The target is an alpha/beta fold hydrolase from Bacillota.

Target sequence: MIEEMIELDHIGINVRYSLNDKSVVLFLHFSGGNLNMWEGILPQFQNKYGIIVPDFRGHGKSDKPLTGYHIDDMANDIYLLLEKLNVKRCHIVGSSMGAEIGLSLAASHPRARPIPHM

Starting minibinder: DDDDDDDEPPLVVITMRKDQPGGPAPPAAEPAEMPFAPPGVVREDEDGNVTFSFPARNAAAILRRLRAAQRRGSPEAWDEFFAWVREELARLR

This is the structural model for those sequences.
């Protein structure tokens, strides 16, 4: 797996990921947590799925701006991250705050829908 | 078996505390039970963590109900939310 800072428009998001030609699973941590909370379960998925595990803004190694901590703001960060990684569809696993962010992302982008002319 | 995961519909698997759904949840104590139970599975552990698995197309309705419960904020509102989700997801099994 690779771990790096990926620059979105105005914010850097630290992400650990491994992508292949298979379906992708996105793991979203709870409030006050970071991407390391998923370490115990990632090996079960690594051979079958592509994996994306970000630190949300204000968490872990990601940038910590003063604002933008509504659920929909943080869901938009994840949407832009998926675009940067060229991931159009994914499964979502979320815990607590990460569950709300995952719901917001899925409700706004129900299949990480292909944008016709992007 | 050519890794044909493209036929798999996008799933959302979420975990929330039943007694404080908006608060921080501890990490799942048993990682082998997460994720990707079949759609419609609802699990509750000894610590009151409830895990739901469902297709992404259900996310908007679930989010709407979650936000309504958050606005009311009462234990009754959350009980109604979890009961509604259990019934809604039962149709997927």
């Amino acid at each position: 797996m690779i771990e790096e800072m990926i620059e979105l428009d105005h914010i850097g998001i630290n992400v650990r990921y491994s992508l292949n030609d298979k379906s992708v699973v996105l793991f979203l941590h709870f409030s006050g947590g970071n991407l390391n909370m998923w370490e115990g379960i990632l090996p079960q998925f690594q051979n079958k799925y592509g994996i994306i595990v970000p630190d949300f803004r204000g968490h872990g190694k990601s940038d910590k701006p003063l604002t933008g901590y509504h659920i929909d703001d943080m869901a938009n960060d994840i949407y832009l991250l998926l675009e940067k990684l060229n991931v159009k569809r994914c499964h979502i696993v979320g815990s607590s705050m990460g569950a709300e962010i995952g719901l917001s992302l899925a409700a706004s982008h129900p299949r990480a829908r292909p944008i016709p002319h992007m | 078996d050519d890794d044909d995961d493209d036929d798999e519909p996008p799933l959302v698997v979420i975990t929330m505390r039943k007694d404080q759904p908006g608060g921080p949840a501890p990490p799942a104590a048993e990682p082998a039970e997460m994720p990707f139970a079949p759609p419609g599975v609802v699990r509750e552990d000894e610590d009151g963590n409830v895990t739901f698995s469902f297709p992404a197309r259900n996310a908007a309705a679930i989010l709407r109900r979650l936000r309504a419960a958050q606005r009311r904020g009462s234990p009754e509102a959350w009980d109604e939310f979890f009961a509604w989700v259990r019934e809604e997801l039962a149709r997927l099994r």

All structures and changes in binding described here are computed, and none has been checked by measurement.

P9Y/L11M/V13A/R67L, placed in the starting design, our initial template, shifts predicted binding unfavorably. Y9 gains contact with target R111 and M11 with target H91. However, A13 no longer reaches target V93, and uncharged L67 gives up a salt bridge to target D72. These losses may outweigh the gains.

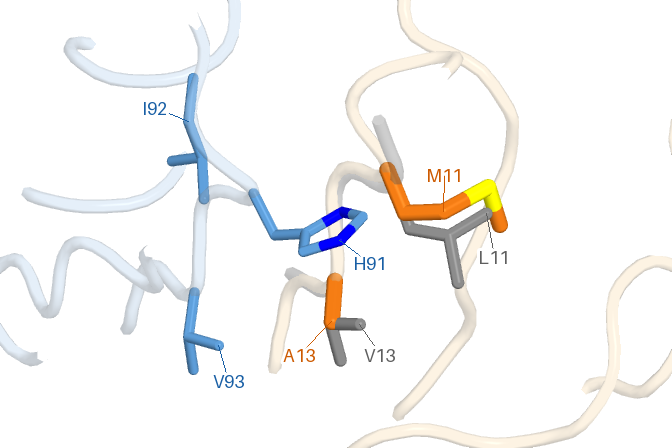
V13A and L11M beside target H91, I92 and V93, with old side chains gray, new ones orange and target residues blue. Only one of the repeated predictions is pictured each time, with dashes for its possible hydrogen bonds; some don't hold up in repeat predictions, and the text doesn't count them.

For the D3E/V12Y/P24N/P27I variant, predicted binding strength shrinks sharply. Y12, on the binder's first strand, keeps target I92 and reaches target A106, while loop residue 27 trades target F30 for W38. The binder shifts on the target, possibly to accommodate the bulky tyrosine.

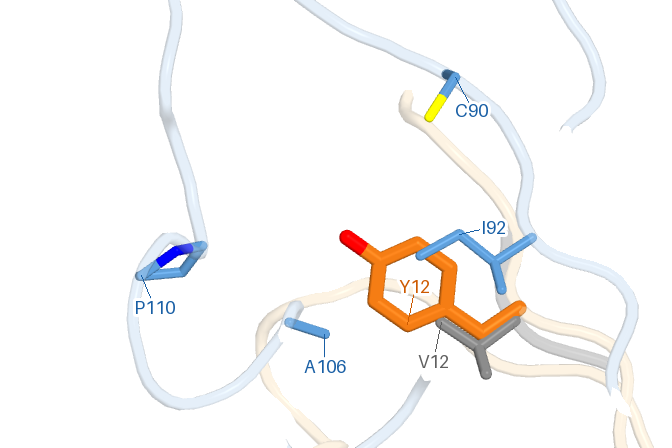
V12Y among target C90, I92, A106 and P110.

Modelled binding by the E8D/P9E/V13P/A59L variant trails the template's by a wide margin, and no reliable arrangement of the complex emerges. In the template, the backbone of binder V13 hydrogen-bonds to target I92 and G94. Proline has no amide hydrogen and probably disrupts this strand pairing, although it is not tested alone.

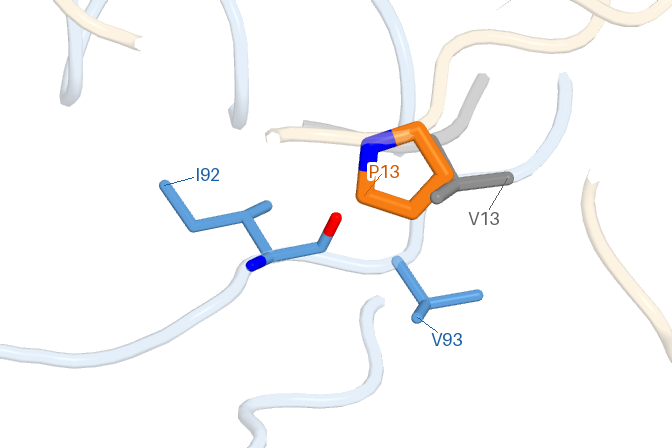
V13P laid onto the template's pose, near target I92 and V93.

E8L/A25W/P27M/P31I in the template is predicted to weaken binding. W25, M27 and I31 find target S96, M37 and W38, respectively. In exchange, position 27 leaves target F30, and position 8 loses its hydrogen bonds to target R89 and H91. The added hydrophobic bulk apparently does not compensate.

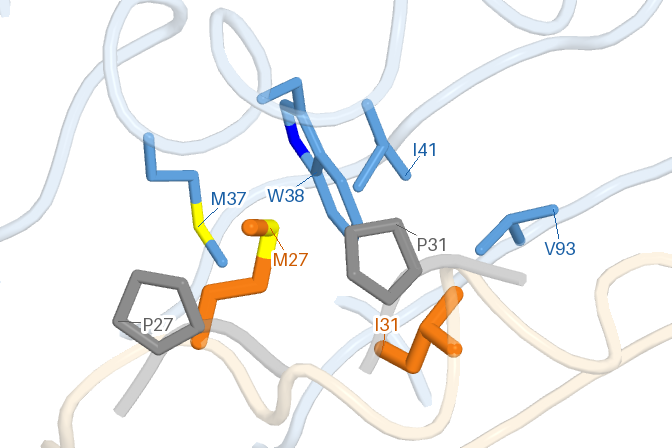
P31I and P27M near target M37, W38 and I41, with the old binder laid onto the new pose.

For the E8T/P10V/V13A/P21N variant, computed binding strength falls. The shorter T8 keeps the backbone hydrogen bond to target R89 but loses target H91, and binder M34 parts from target W38. A13 still touches target V93 here, so loss of that contact cannot explain both V13A variants.

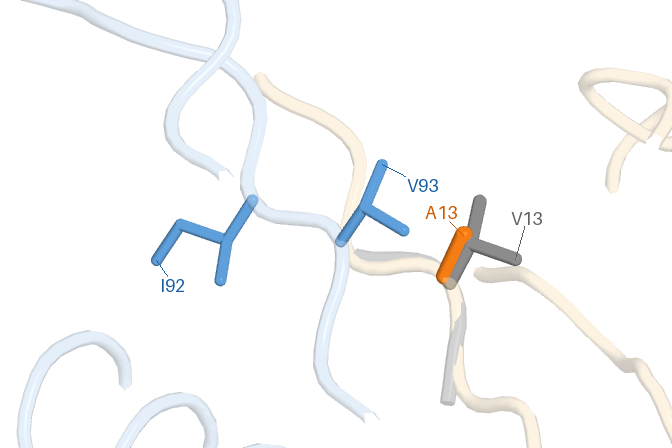
V13A next to target I92 and V93.

Binding by the D6E/V12A/V13L/A25D variant is predicted to fall far below the template's. L13 preserves the strand pairing and the contact with target V93, whereas A12 only grazes target I92. Removing valine's methyl groups from this hydrophobic contact is one plausible cost.

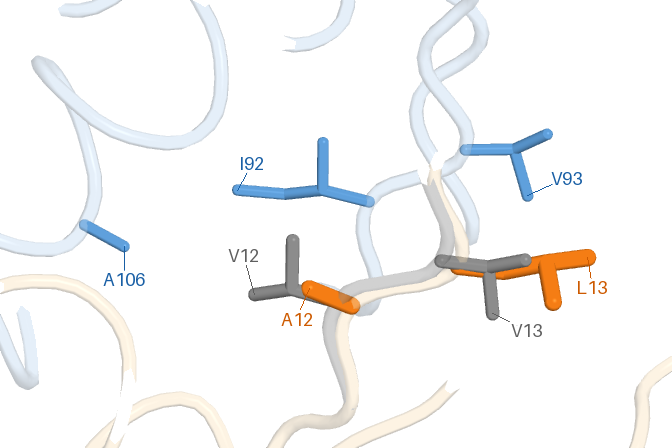
V13L and V12A with target I92, V93 and A106.

D6P/P31E, placed in the template, leaves predicted binding about where it was. Neither position holds a steady contact with the target before or after, which may explain why changes in charge and backbone flexibility are tolerated.

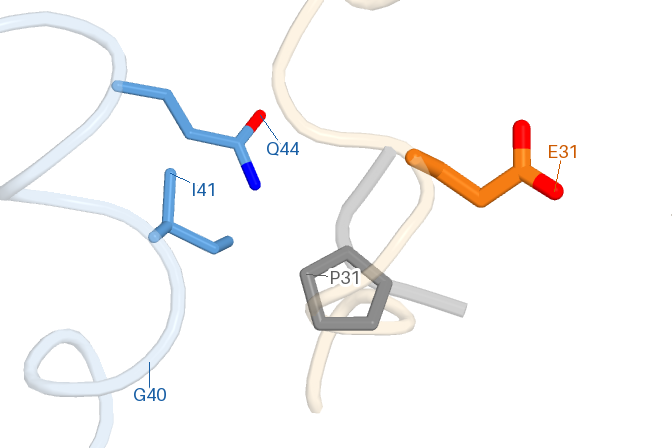
P31E near target G40, I41 and Q44.

For the V13K/T15Q/A25P/P27I variant, expected binding strength shrinks. Positions 13 and 15 keep their backbone hydrogen bonds, and P25 meets target F30 and S96 as I27 draws away from F30. The contacts offer no clear cause, though a charged lysine may sit poorly against nonpolar target V93.

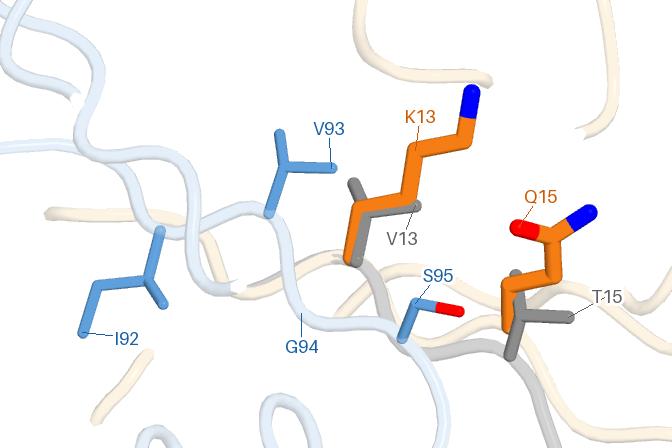
V13K and T15Q along target I92, V93, G94 and S95.

Predicted binding by the A59V/L63I variant lags far behind the template's. On the binder's third helix, V59 adds target L103 and A107 to its contact with A106. Yet I63 loses target S104, and binder L66 loses target E100. Both new side chains are beta-branched, a shape that may fit this helical face badly.

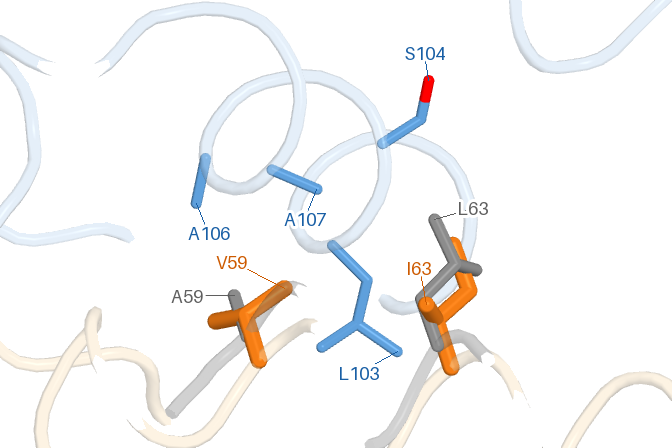
A59V and L63I facing target L103, S104, A106 and A107.

Introducing P27G/F36E/Q70L/R72E into the template shifts computed binding unfavorably. Position 36 exchanges aromatic packing against target F45 and H91 for a salt bridge to target K48. G27 loses target F30, and L70 cannot make glutamine's hydrogen bond to target E100. Any of these losses could contribute.

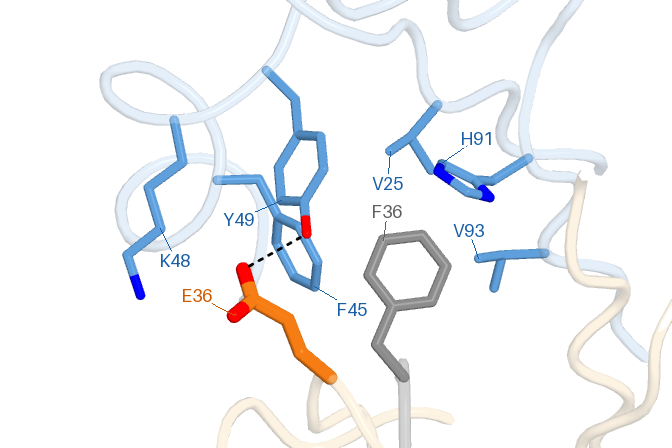
F36E near target F45, K48, Y49 and H91.

For the M34A/F54Y variant, predicted binding strength drops steeply. Shortening binder M34 removes its contacts with target W38 and V93. On the binder's third strand, Y54 loses the contact that phenylalanine made with target L103, perhaps because its hydroxyl suits a nonpolar site poorly. The two effects cannot be separated.

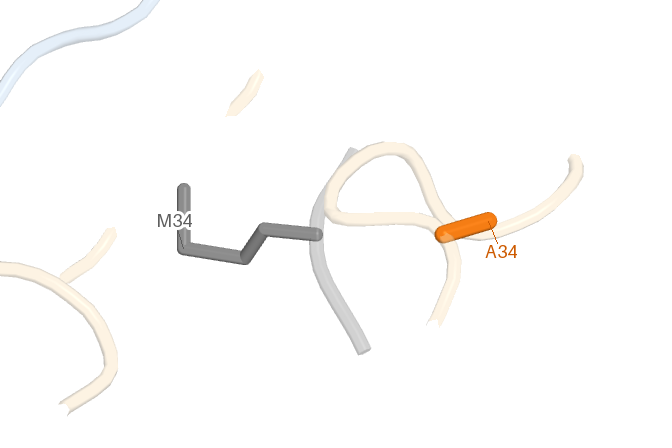
M34A, with the old binder laid onto the new pose and no target residue near enough to draw.

Modelled binding by the P35M/F36E variant surpasses the template's. In the binder's second helix, P35 had no steady partner, but M35 nestles among target V25, F45, Y49 and H91 as the pose shifts. E36 only brushes target K48 and Y49. Since F36E also appeared in a poorer variant, a reasonable inference is that flexible, nonpolar methionine takes over the patch that F36 vacates. This variant becomes the template.

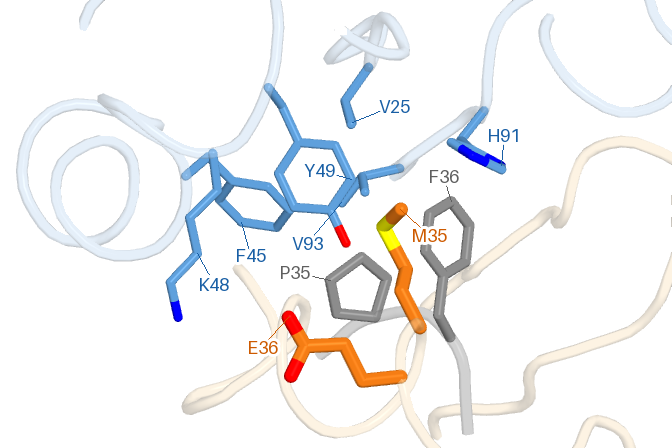
P35M and F36E by target V25, F45, K48, Y49 and H91, with the old binder laid onto the new pose.

V12D/A32H, placed in this template, moves predicted binding in the unfavorable direction. D12 still touches target I92, but sets a charge against a hydrocarbon side chain, which is probably costly. H32 stays against target Q44 and F45 and hydrogen-bonds to Q44, while the backbone bonds from binder positions 29 and 32 to that glutamine disappear.

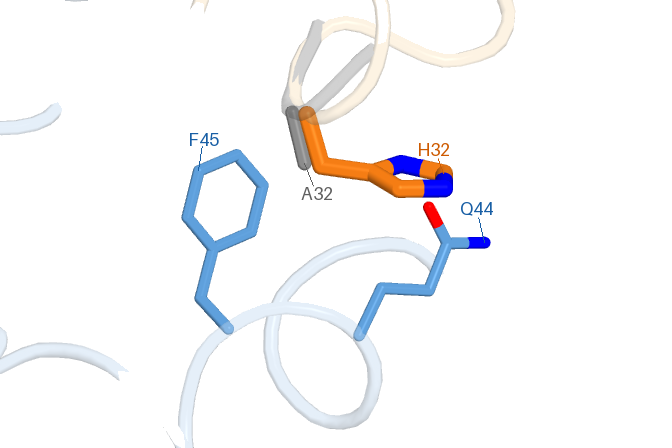
A32H beside target Q44 and F45.

For the V13I/A25Q/N58L/L63V variant, computed binding strength shrinks greatly. I13 gains target V93, but loop position 25 loses its backbone hydrogen bonds to target S95 and S96. V63 loses target S104, just as I63 did, which suggests that leucine's shape matters there.

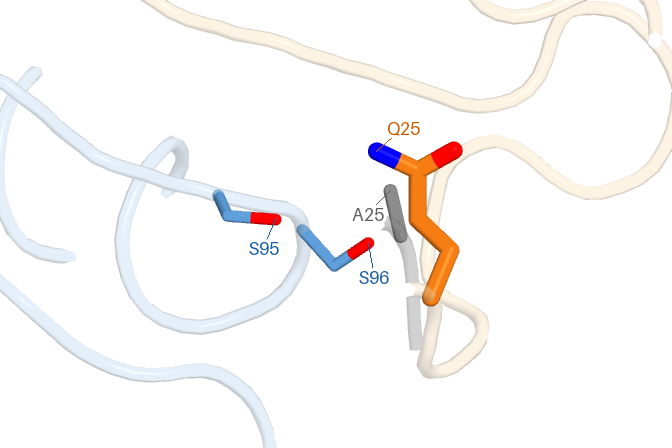
A25Q beside target S95 and S96.

Expected binding by the D1E/P26I/E36A/A60R variant resembles the template's, and the template is kept. The long R60 lies against target A107 and hydrogen-bonds to its backbone. Losses elsewhere, including the bond from binder A25 to target S96, may offset this. The tolerance of A36 hints that glutamate is not essential there.

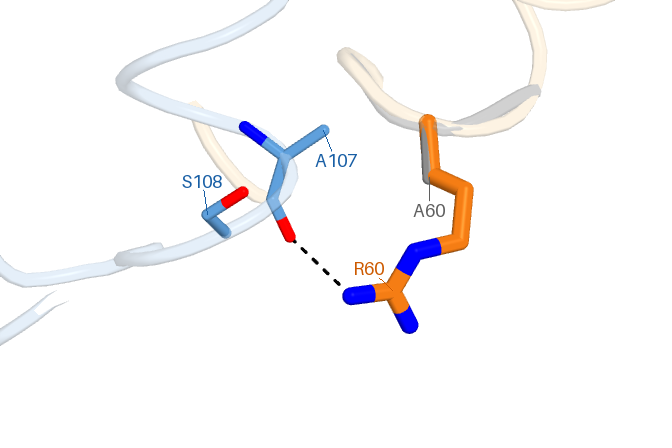
A60R near target A107 and S108.

Adding I14A/G22L/A28L/P31V to the template shifts predicted binding favorably. In the binder's loop, L28 covers target M37, W38 and I41, where alanine only skimmed I41, and L22 reaches target E100. Position 31 keeps target I41 and trades F45 for V93. A14 gives up close packing with target A99 and L103, while neighboring binder T15 gains a hydrogen bond to target S95. Broader hydrophobic coverage may explain the gain, though no mutation is isolated. All four are carried into the template.

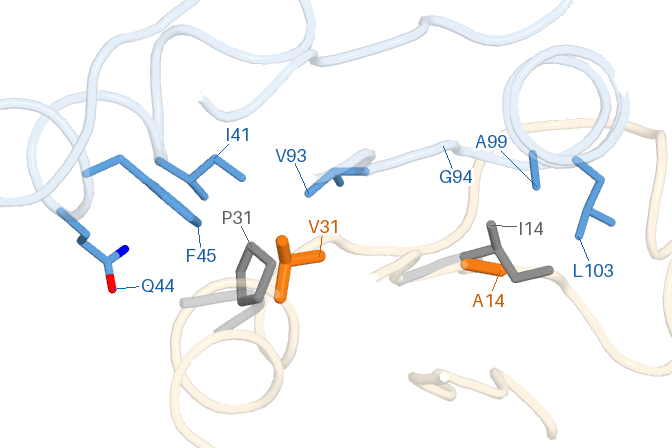
P31V and I14A with target I41, F45, V93, A99 and L103.

For the A14S/L28M variant, modelled binding strength declines. S14, like alanine, makes only glancing contact. M28 loses target M37 and W38 and scarcely meets I41, so branched leucine may fit this patch better. Binder L22 also loses target E100, and the hydrogen bonds around target S95 and S96 rearrange.

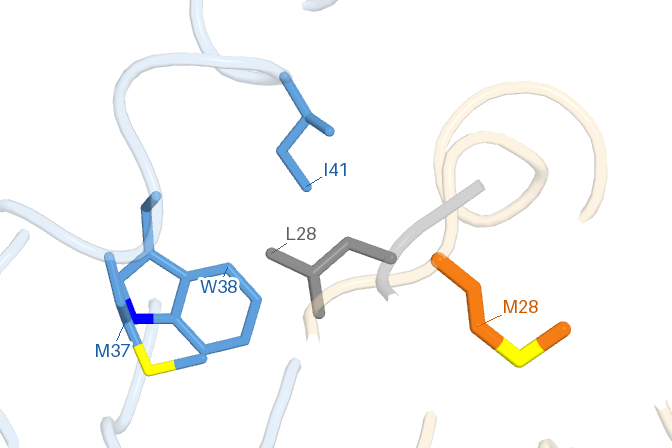
L28M facing target M37, W38 and I41.

Binding by the V13K/A25P/M35P/A60R variant is predicted to trail far behind the template's. P35 retains target F45 and Y49 but not H91, K13 loses target V93, and binder L28 slips off target I41. A new salt bridge from binder E36 to target K48 seems unable to make up for the thinner packing.

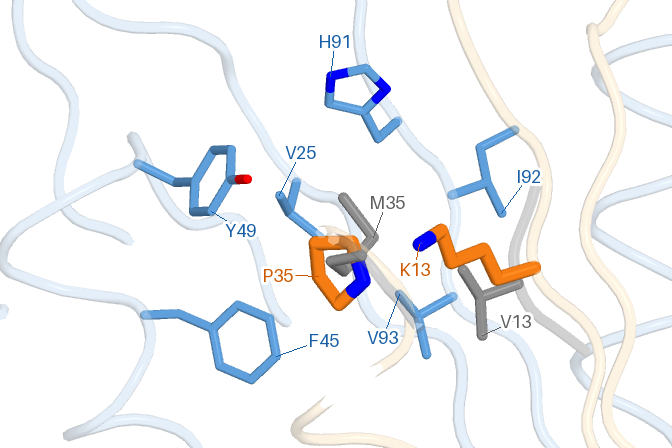
M35P and V13K among target F45, Y49, H91 and V93.

The best design overall carries I14A/G22L/A28L/P31V/P35M/F36E. It is predicted to bind far better than the starting design, and its interface is modelled with confidence.

Final minibinder: DDDDDDDEPPLVVATMRKDQPLGPAPPLAEVAEMMEAPPGVVREDEDGNVTFSFPARNAAAILRRLRAAQRRGSPEAWDEFFAWVREELARLR

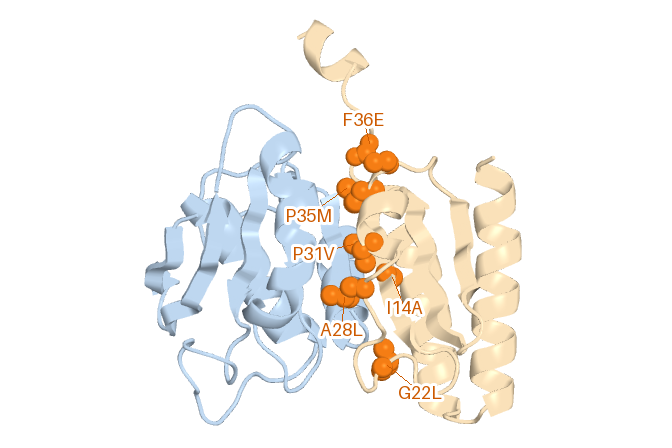
The final complex, with the target pale blue, the binder pale orange and side chains that differ from the start as orange spheres.

Against this target, the predictions favor a binder strand, residues 11 to 15, whose backbone pairs with target I92, G94 and S96, with valines at 12 and 13 covering target I92 and V93. They also favor aliphatic side chains across the adjoining hydrophobic surface: L28 on target M37, W38 and I41, V31 on target I41 and V93, and M35 on target F45, Y49 and H91. Binder F54, a small A59, I62 and L63 surround target L103. Nearby, binder L22 and L66 rest against target E100, and a positive R67 pairs with target D72 and E100.

The predictions disfavor variants with proline, lysine or alanine at binder position 13, a tiny, bulky or charged residue at 12, or beta-branching at 63, as well as those that strip packing from 28, 35 or 54. Because every variant combines mutations, these preferences remain inferences, but they point toward preserving the strand pairing and fitting nonpolar side chains closely to the surface beside it.